# Substitutions in a nanobody directed at a HEPN domain protein

The target is a HEPN domain-containing protein from Streptomyces.

Target sequence: MTRWNQGRATVDALIDSGGLERAPASQQAAEAELVRARTHVGSARQLAATDPEGAYTLAYDAARRALAAVLQNQGLRATSRGGHTVIYEAVRAQLDPPLGSMLRPFNRMRARRNEVE

Starting nanobody, numbered sequentially along the chain: QVQLQESGGGLVQAGGSLRLSCAASGSIGSILAFGWYRQAPGKEREFVAGIFLFAITDYADSVKGRFTISRDNDTVYLQMNSLKPEDTAVYYCAALKLLPVSEGESYDYWGQGTQVTVSS

Co-folded model of the target and the binder:
Amino acid sequence: MTRWNQGRATVDALIDSGGLERAPASQQAAEAELVRARTHVGSARQLAATDPEGAYTLAYDAARRALAAVLQNQGLRATSRGGHTVIYEAVRAQLDPPLGSMLRPFNRMRARRNEVE
Amino acid sequence: QVQLQESGGGLVQAGGSLRLSCAASGSIGSILAFGWYRQAPGKEREFVAGIFLFAITDYADSVKGRFTISRDNDTVYLQMNSLKPEDTAVYYCAALKLLPVSEGESYDYWGQGTQVTVSS
């Protein structure tokens, strides 16, 4: 098994702790979600000057859905126990080092959102 | 597969500007993010700038306000202004393809690198 060769220990631990669960993989659903996420980020940019909080919410949700789609393509899904943090951690573990920094925008947005809520 | 080719590096005086380009080709439709990394001699490769989902940008603190990442179709740019000798490094373009369509297909892709040298 080499689908998530890097970060396997982290993914397995998240499954064992109940934050992440196996689910039927669907490449078509994952690709559709990625297209939708890109569209929503584009919309957020259009809103940024006039409705910055709405733009932020839309961009964050789009980013979260894009990362969840990566996991869905791998046959994985975050549980309600795991939440948004598990999505980020599961994807980052597969990329870091060295590419986890490219996900910094998502983690920054997630952290700010948690402070407001 | 995704192929990345950097261009635009070179020698420039401190205070000058350069624009790096990264042409992406192949199966680029499932690319989640592009980024620029750099590596100076004797140092670890470090993050410089990234563009997530076509539009959401981030920068290393050392380059904020001086560097700008952008994307136009299949080409990613790094505009580097107010260059300092400390910016001297090999600059690498990177792409994250997080929806591989074939078994064995990689999640990350890197260019060959382009040298940037800033003389004092």

All structures and binding outcomes described here are computed predictions rather than measurements.

## Trial 1: L98N/Y107L/D108W

In the binder's CDR3, L98 rests against target V70 and L95, Y107 hydrogen-bonds to target Q74, and D108 lies on target L99. With all three replaced, predicted binding is about the same, so the starting sequence remains the working design.

N98 meets target L34 and V70, L107 meets Q94 and L95, and W108 covers L95 and L99. The new nonpolar contacts may offset the loss of hydrogen bonds to target Q74 and R38.

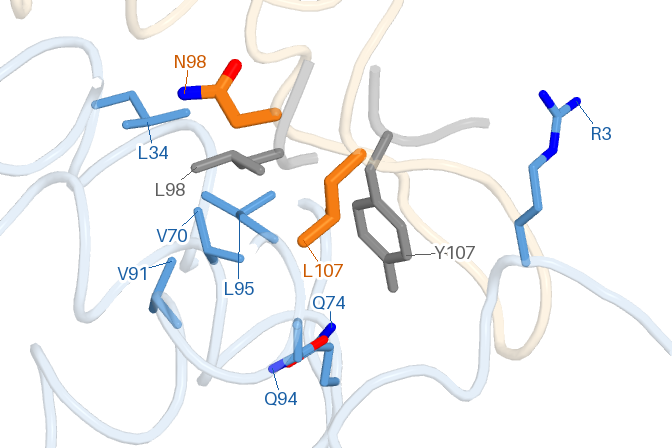
L98N/Y107L near target V70, Q74 and L95, with old side chains gray, new ones orange and target residues blue. In every panel, a dashed line is a polar contact in that particular model; the description keeps to bonds found in a majority of the models.

## Trial 2: A33R/I56N/L98F

A33 in CDR1 touches target M102, I56 in CDR2 touches target V41, P105 and M109, and L98 lies against target V70 and L95. The variant's predicted binding is far weaker, and it is set aside.

It cannot be placed reliably on the target, so its contacts are unknown. Charge, polarity and bulk each arrive at a nonpolar site, and any of them could be responsible.

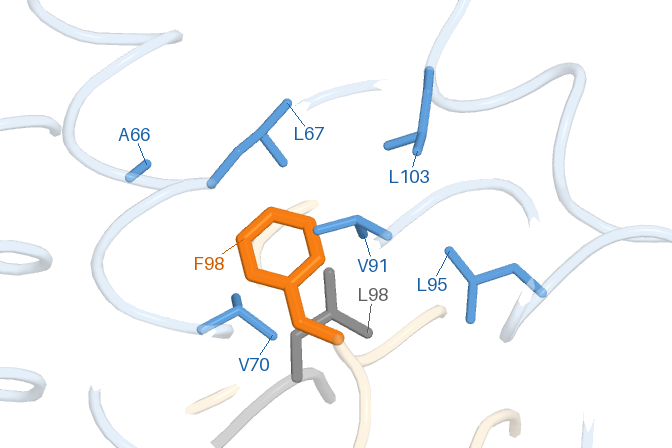
L98F, overlaid on the earlier design's pose, near target L67, V70 and L95.

## Trial 3: F52L/T57N/Y107F

In CDR2, F52 contacts target A63, L67 and P105, while T57 grazes target R108. Y107 supplies the hydrogen bond to target Q74. Predicted binding hardly moves, and the working design stands.

L52 retains P105, whereas N57 and F107 make only marginal contact. Phenylalanine lacks tyrosine's hydroxyl, so the bond to Q74 appears dispensable here, as does the ring at binder position 52.

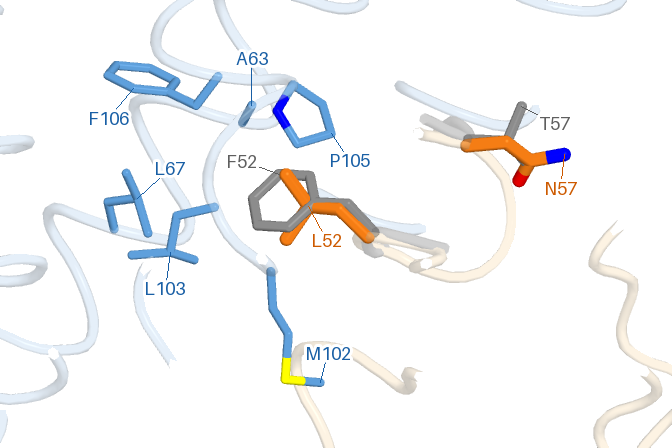
F52L/T57N with target A63, L67 and P105.

## Trial 4: F52L/D108N

F52, lying against target A63, L67 and P105, again becomes leucine, while D108, on target L99, becomes a neutral amide. Predicted binding is stronger, and both substitutions enter the working design.

L52 contacts target P105 and F106, and N108 stays on target L99. Removing a charge beside a leucine may lower the cost of shedding water. However, F52L and a different uncharged residue at 108 each appeared in a neutral trial, so neither substitution can be credited alone.

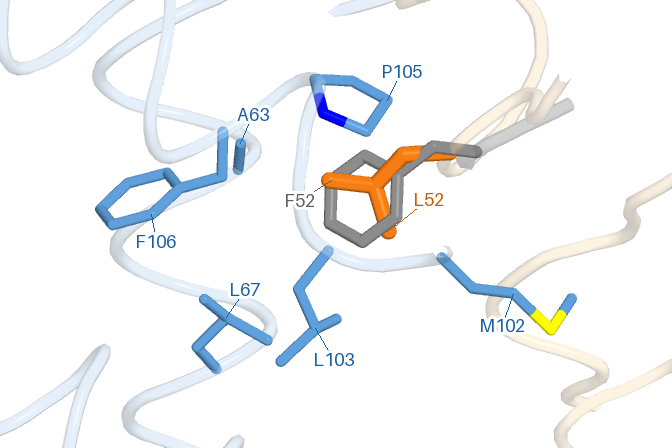
F52L among target L67, P105 and F106.

## Trial 5: G29F

G29 in CDR1, which only skims target R38 in the working design, receives an aromatic side chain. The result is weaker predicted binding, and glycine stays.

F29 reaches target V35 and bonds to R38 through its backbone, but binder L52 loses target P105 and binder L99 loses target V70. The bulky ring may gain its local contact by shifting the binder away from better packing elsewhere.

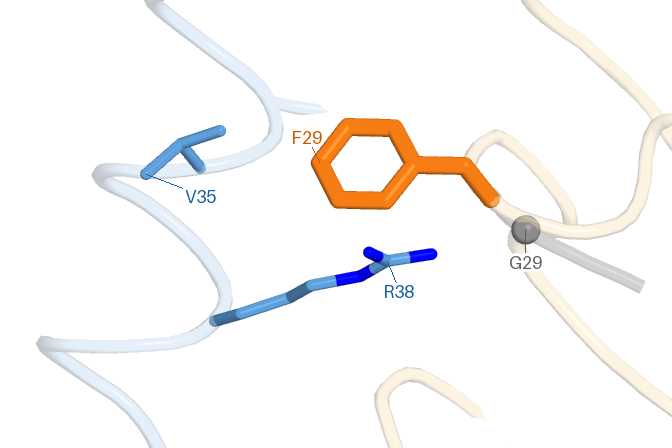
G29F beside target V35 and R38.

## Trial 6: I56L/L98A/L99I

Binder I56 now contacts target A59, P105 and M109. In CDR3, L98 touches target V70 and L95, and L99 touches target A30, A69, V70 and N73. Together the substitutions strengthen predicted binding, and all are carried forward.

L56 sits against target V41 and P105, A98 makes little contact, and I99 lies along target Q27, A30, E31 and N73. Framework residues Y37 and W110 gain packing against target P98. A smaller residue at 98 and reshaped aliphatic side chains may let the binder settle better, although their contributions cannot be separated.

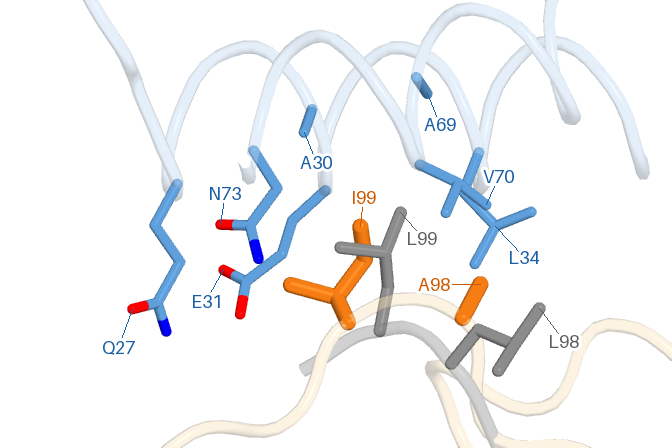
L98A/L99I near target Q27, A30, E31, V70 and N73.

## Trial 7: L32M/T57L/D58A

L32 in CDR1 lightly touches a nonpolar patch of target L34, A66, L67, V70 and L103. The backbone of T57 bonds to target R108, and D58 lies against target R104 and P105, forming salt bridges with R104 and R108. Predicted binding is essentially unchanged, and nothing is adopted.

M32 engages the patch more fully, L57 loses the backbone bond, and A58 keeps its packing without the salt bridges. Either those bridges contribute little or the methionine compensates.

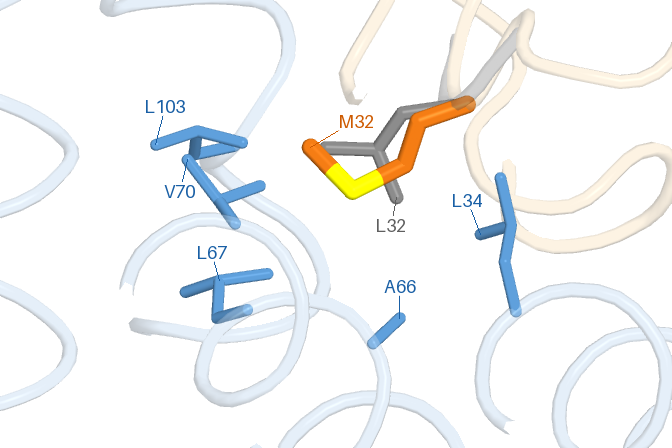
L32M facing target L34, A66, L67 and V70.

## Trial 8: G35D/D58F/L96R

G35 in CDR1 just reaches target M102, D58 pairs with target R104 and R108, and L96 in CDR3 rests on target L95 and L99. Predicted binding becomes much weaker, so the working design is retained.

R96 exchanges those leucines for target P98, D35 sits near target P98 and M102, and F58 contacts M102 and P105 without salt bridges. Binder Y37 also loses target L99 and M102. Placing charges against this hydrophobic surface is a likely cause, though no substitution is isolated.

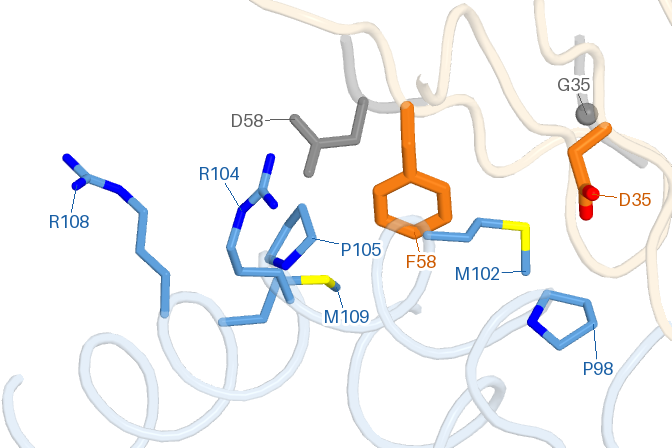
G35D/D58F with target P98, M102, R104 and P105.

## Trial 9: G29S

G29, whose backbone now hydrogen-bonds to target R38, becomes serine. Predicted binding stays level, and glycine is kept.

S29 preserves that bond, while binder Y107 loses its bond to target Q74. A backbone interaction needs no particular side chain, and serine is probably small enough to avoid the disturbance seen with phenylalanine.

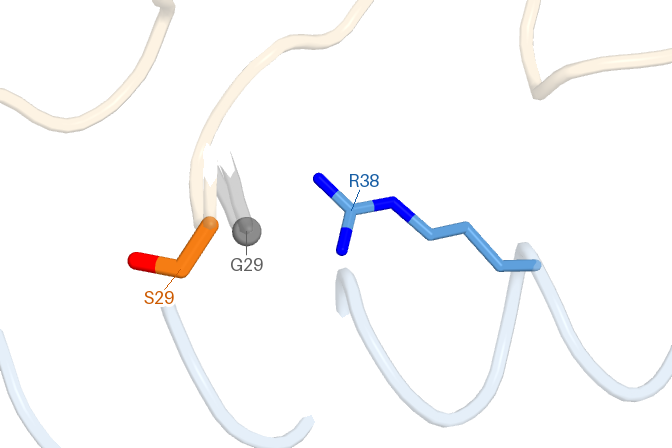
G29S next to target R38.

## Trial 10: A55I

A55 in CDR2, which touches target R45, is enlarged to isoleucine. There is no appreciable change in predicted binding, and alanine remains.

I55 only brushes target A44, R45 and A59. Binder L53 gains target A62 while L52 loses target P105, suggesting that the added bulk merely redistributes contact.

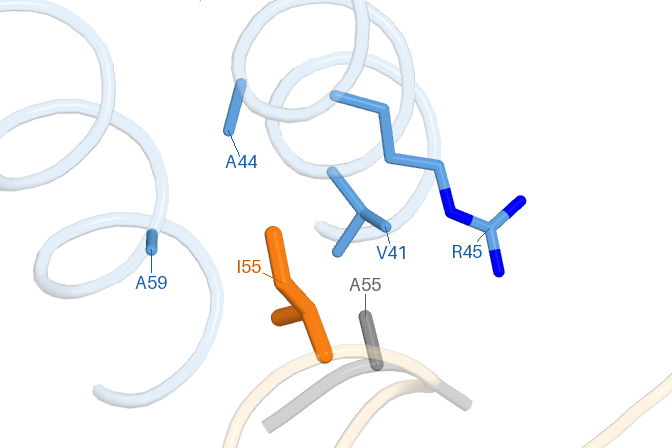
A55I near target A44, R45 and A59.

## Trial 11: D58S/V101R

D58 forms salt bridges with target R104 and R108, and V101 in CDR3 lies at the fringe of target Q27 and E31. Replacing both leaves predicted binding similar and the working design as it was.

S58 still contacts target R104 and P105, and R101 grazes Q27. The salt bridges again seem expendable, perhaps because their attraction scarcely repays the cost of desolvating the charges.

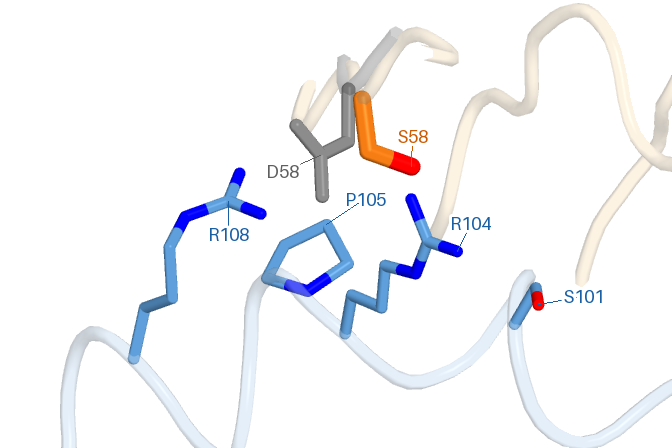
D58S beside target R104, P105 and R108.

## Trial 12: L96I

Binder L96, resting on target L95 and L99, is exchanged for its isomer. Predicted binding is stronger, and I96 joins the working design.

Isoleucine keeps both leucine contacts and adds target M102, while binder L32 closes on target L67. The gain belongs to this single substitution, probably because branching nearer the backbone fits the hydrophobic surface better.

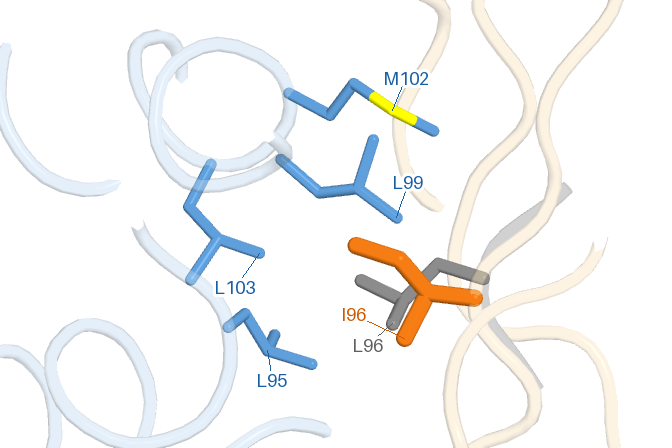
L96I against target L95, L99 and M102.

## Trial 13: D58N/A98L/I99L

D58, salt-bridged to target R108, becomes asparagine. A98, loosely touching target L34 and V70, and I99, along target Q27, A30, E31 and N73, both revert to leucine. Far weaker predicted binding follows, and the variant is dropped.

N58 hydrogen-bonds to target R108 and the S101 backbone, L98 presses on target L34 and V70, and binder L99 trades Q27 for L34. Binder L32 and L52 lose target L67 and P105, respectively. Since alanine and serine are tolerated at 58, the CDR3 reversions are the likelier cause, although asparagine is not excluded.

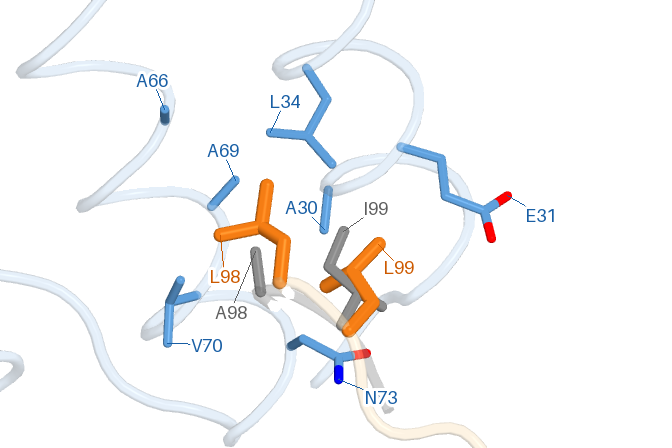
A98L/I99L near target A30, L34, V70 and N73.

## Trial 14: G29S/A55I

Two earlier substitutions are combined, at G29, backbone-bonded to target R38, and A55, against target R45. Predicted binding is comparable to that of the working design, which is kept.

S29 holds the same bond, I55 now contacts target V41, and binder L52 again loses target P105. The pair appears to offer no more than either does separately.

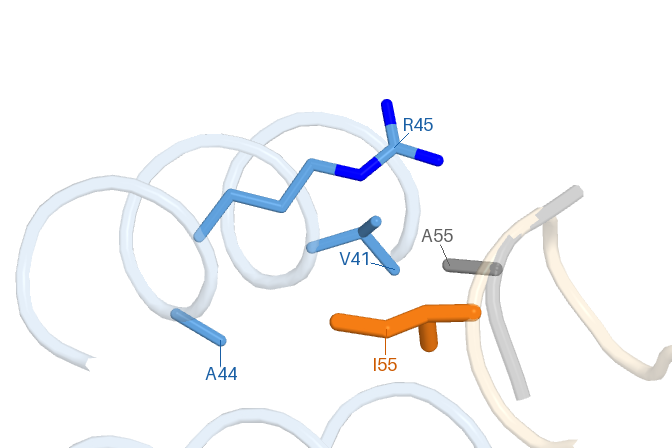
A55I with target V41, A44 and R45.

## Trial 15: F34M/F54E

F34 in CDR1 has only glancing contact with target M102, and F54 in CDR2 lies against target R38. The substitutions make little difference to predicted binding and are not retained.

M34 remains peripheral, while E54 forms a salt bridge with target R38 and a backbone bond to R45. Binder R71 also comes close to R38, and their repulsion may offset the new attraction.

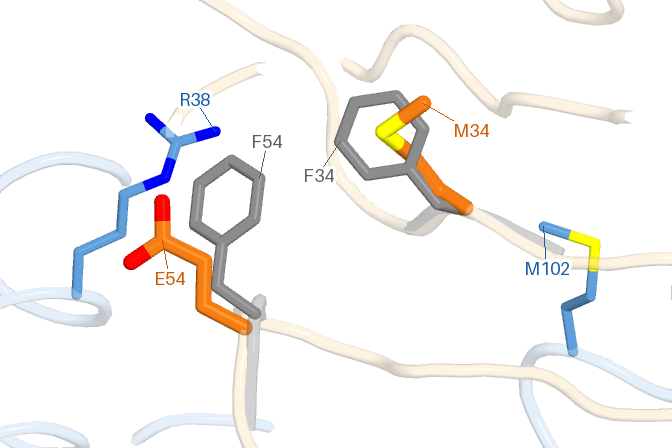
F34M/F54E with target M102 and R38.

## Trial 16: F54E/V101R

F54, against target R38, and V101, at the edge of target Q27 and E31, both become charged. Predicted binding holds steady, and so does the working design.

E54 pairs with target R38 and R101 with target E31, but binder R71 again approaches R38 and I31 loses its backbone bond there. Complementary charges seem to bring little net benefit, possibly because water competes for them.

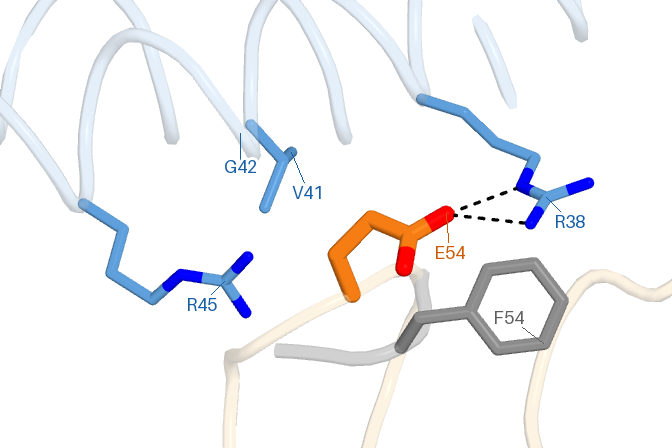
F54E near target R38, V41, G42 and R45.

## Trial 17: F54E

The F54 ring on target R38 is replaced by glutamate with no accompanying substitution. Predicted binding is again about equal, and phenylalanine stays.

E54 both lies against R38 and forms a salt bridge with it. However, binder G29 and I31 lose their backbone bonds to that arginine and binder R71 moves near it, so gains and losses plausibly cancel.

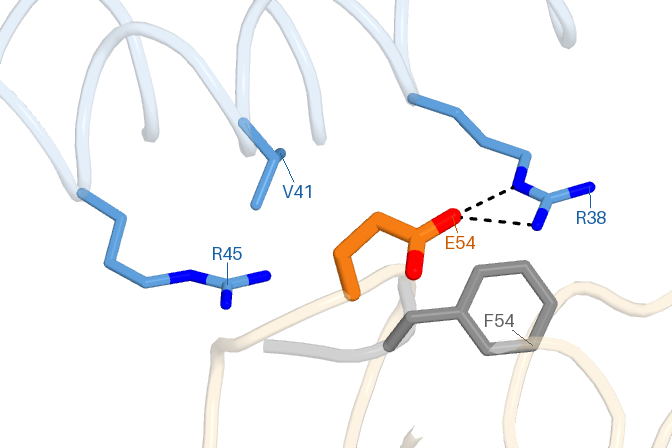
F54E beside target R38, V41 and R45.

## The final design and what the target favors

The best design is that of trial 12, carrying F52L/I56L/L96I/L98A/L99I/D108N. Its predicted binding is far stronger than that of the starting nanobody, and its interface is modelled with confidence.

Final sequence: QVQLQESGGGLVQAGGSLRLSCAASGSIGSILAFGWYRQAPGKEREFVAGILLFALTDYADSVKGRFTISRDNDTVYLQMNSLKPEDTAVYYCAAIKAIPVSEGESYNYWGQGTQVTVSS

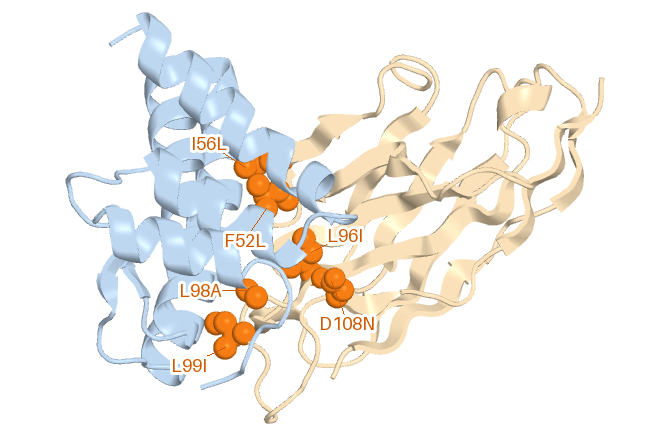
The whole final complex, with the target pale blue, the binder pale orange and side chains that differ from the start as orange spheres.

The predictions favor a closely fitted, largely hydrophobic interface. Binder I96 and the framework aromatics Y37, F47 and W110 cover the surface around target L95, P98, L99 and M102, with neutral N108 alongside. In CDR2, leucines at 52, 53 and 56 cover target V41, A63, A66 and P105. In CDR3, a small residue at 98 is favored together with isoleucine at 99. Only the benefit of isoleucine at 96 is shown in isolation.

Binder position 29 is best kept small, with the CDR1 backbone bonding to target R38. Salt bridges appear secondary, since adding them at binder positions 54 and 101 brings no predicted gain and position 58 accepts alanine or serine. The predictions argue against a bulky ring at 29 and, on the evidence of combined substitutions, against charges at 33, 35 and 96 or a return to large side chains at 98.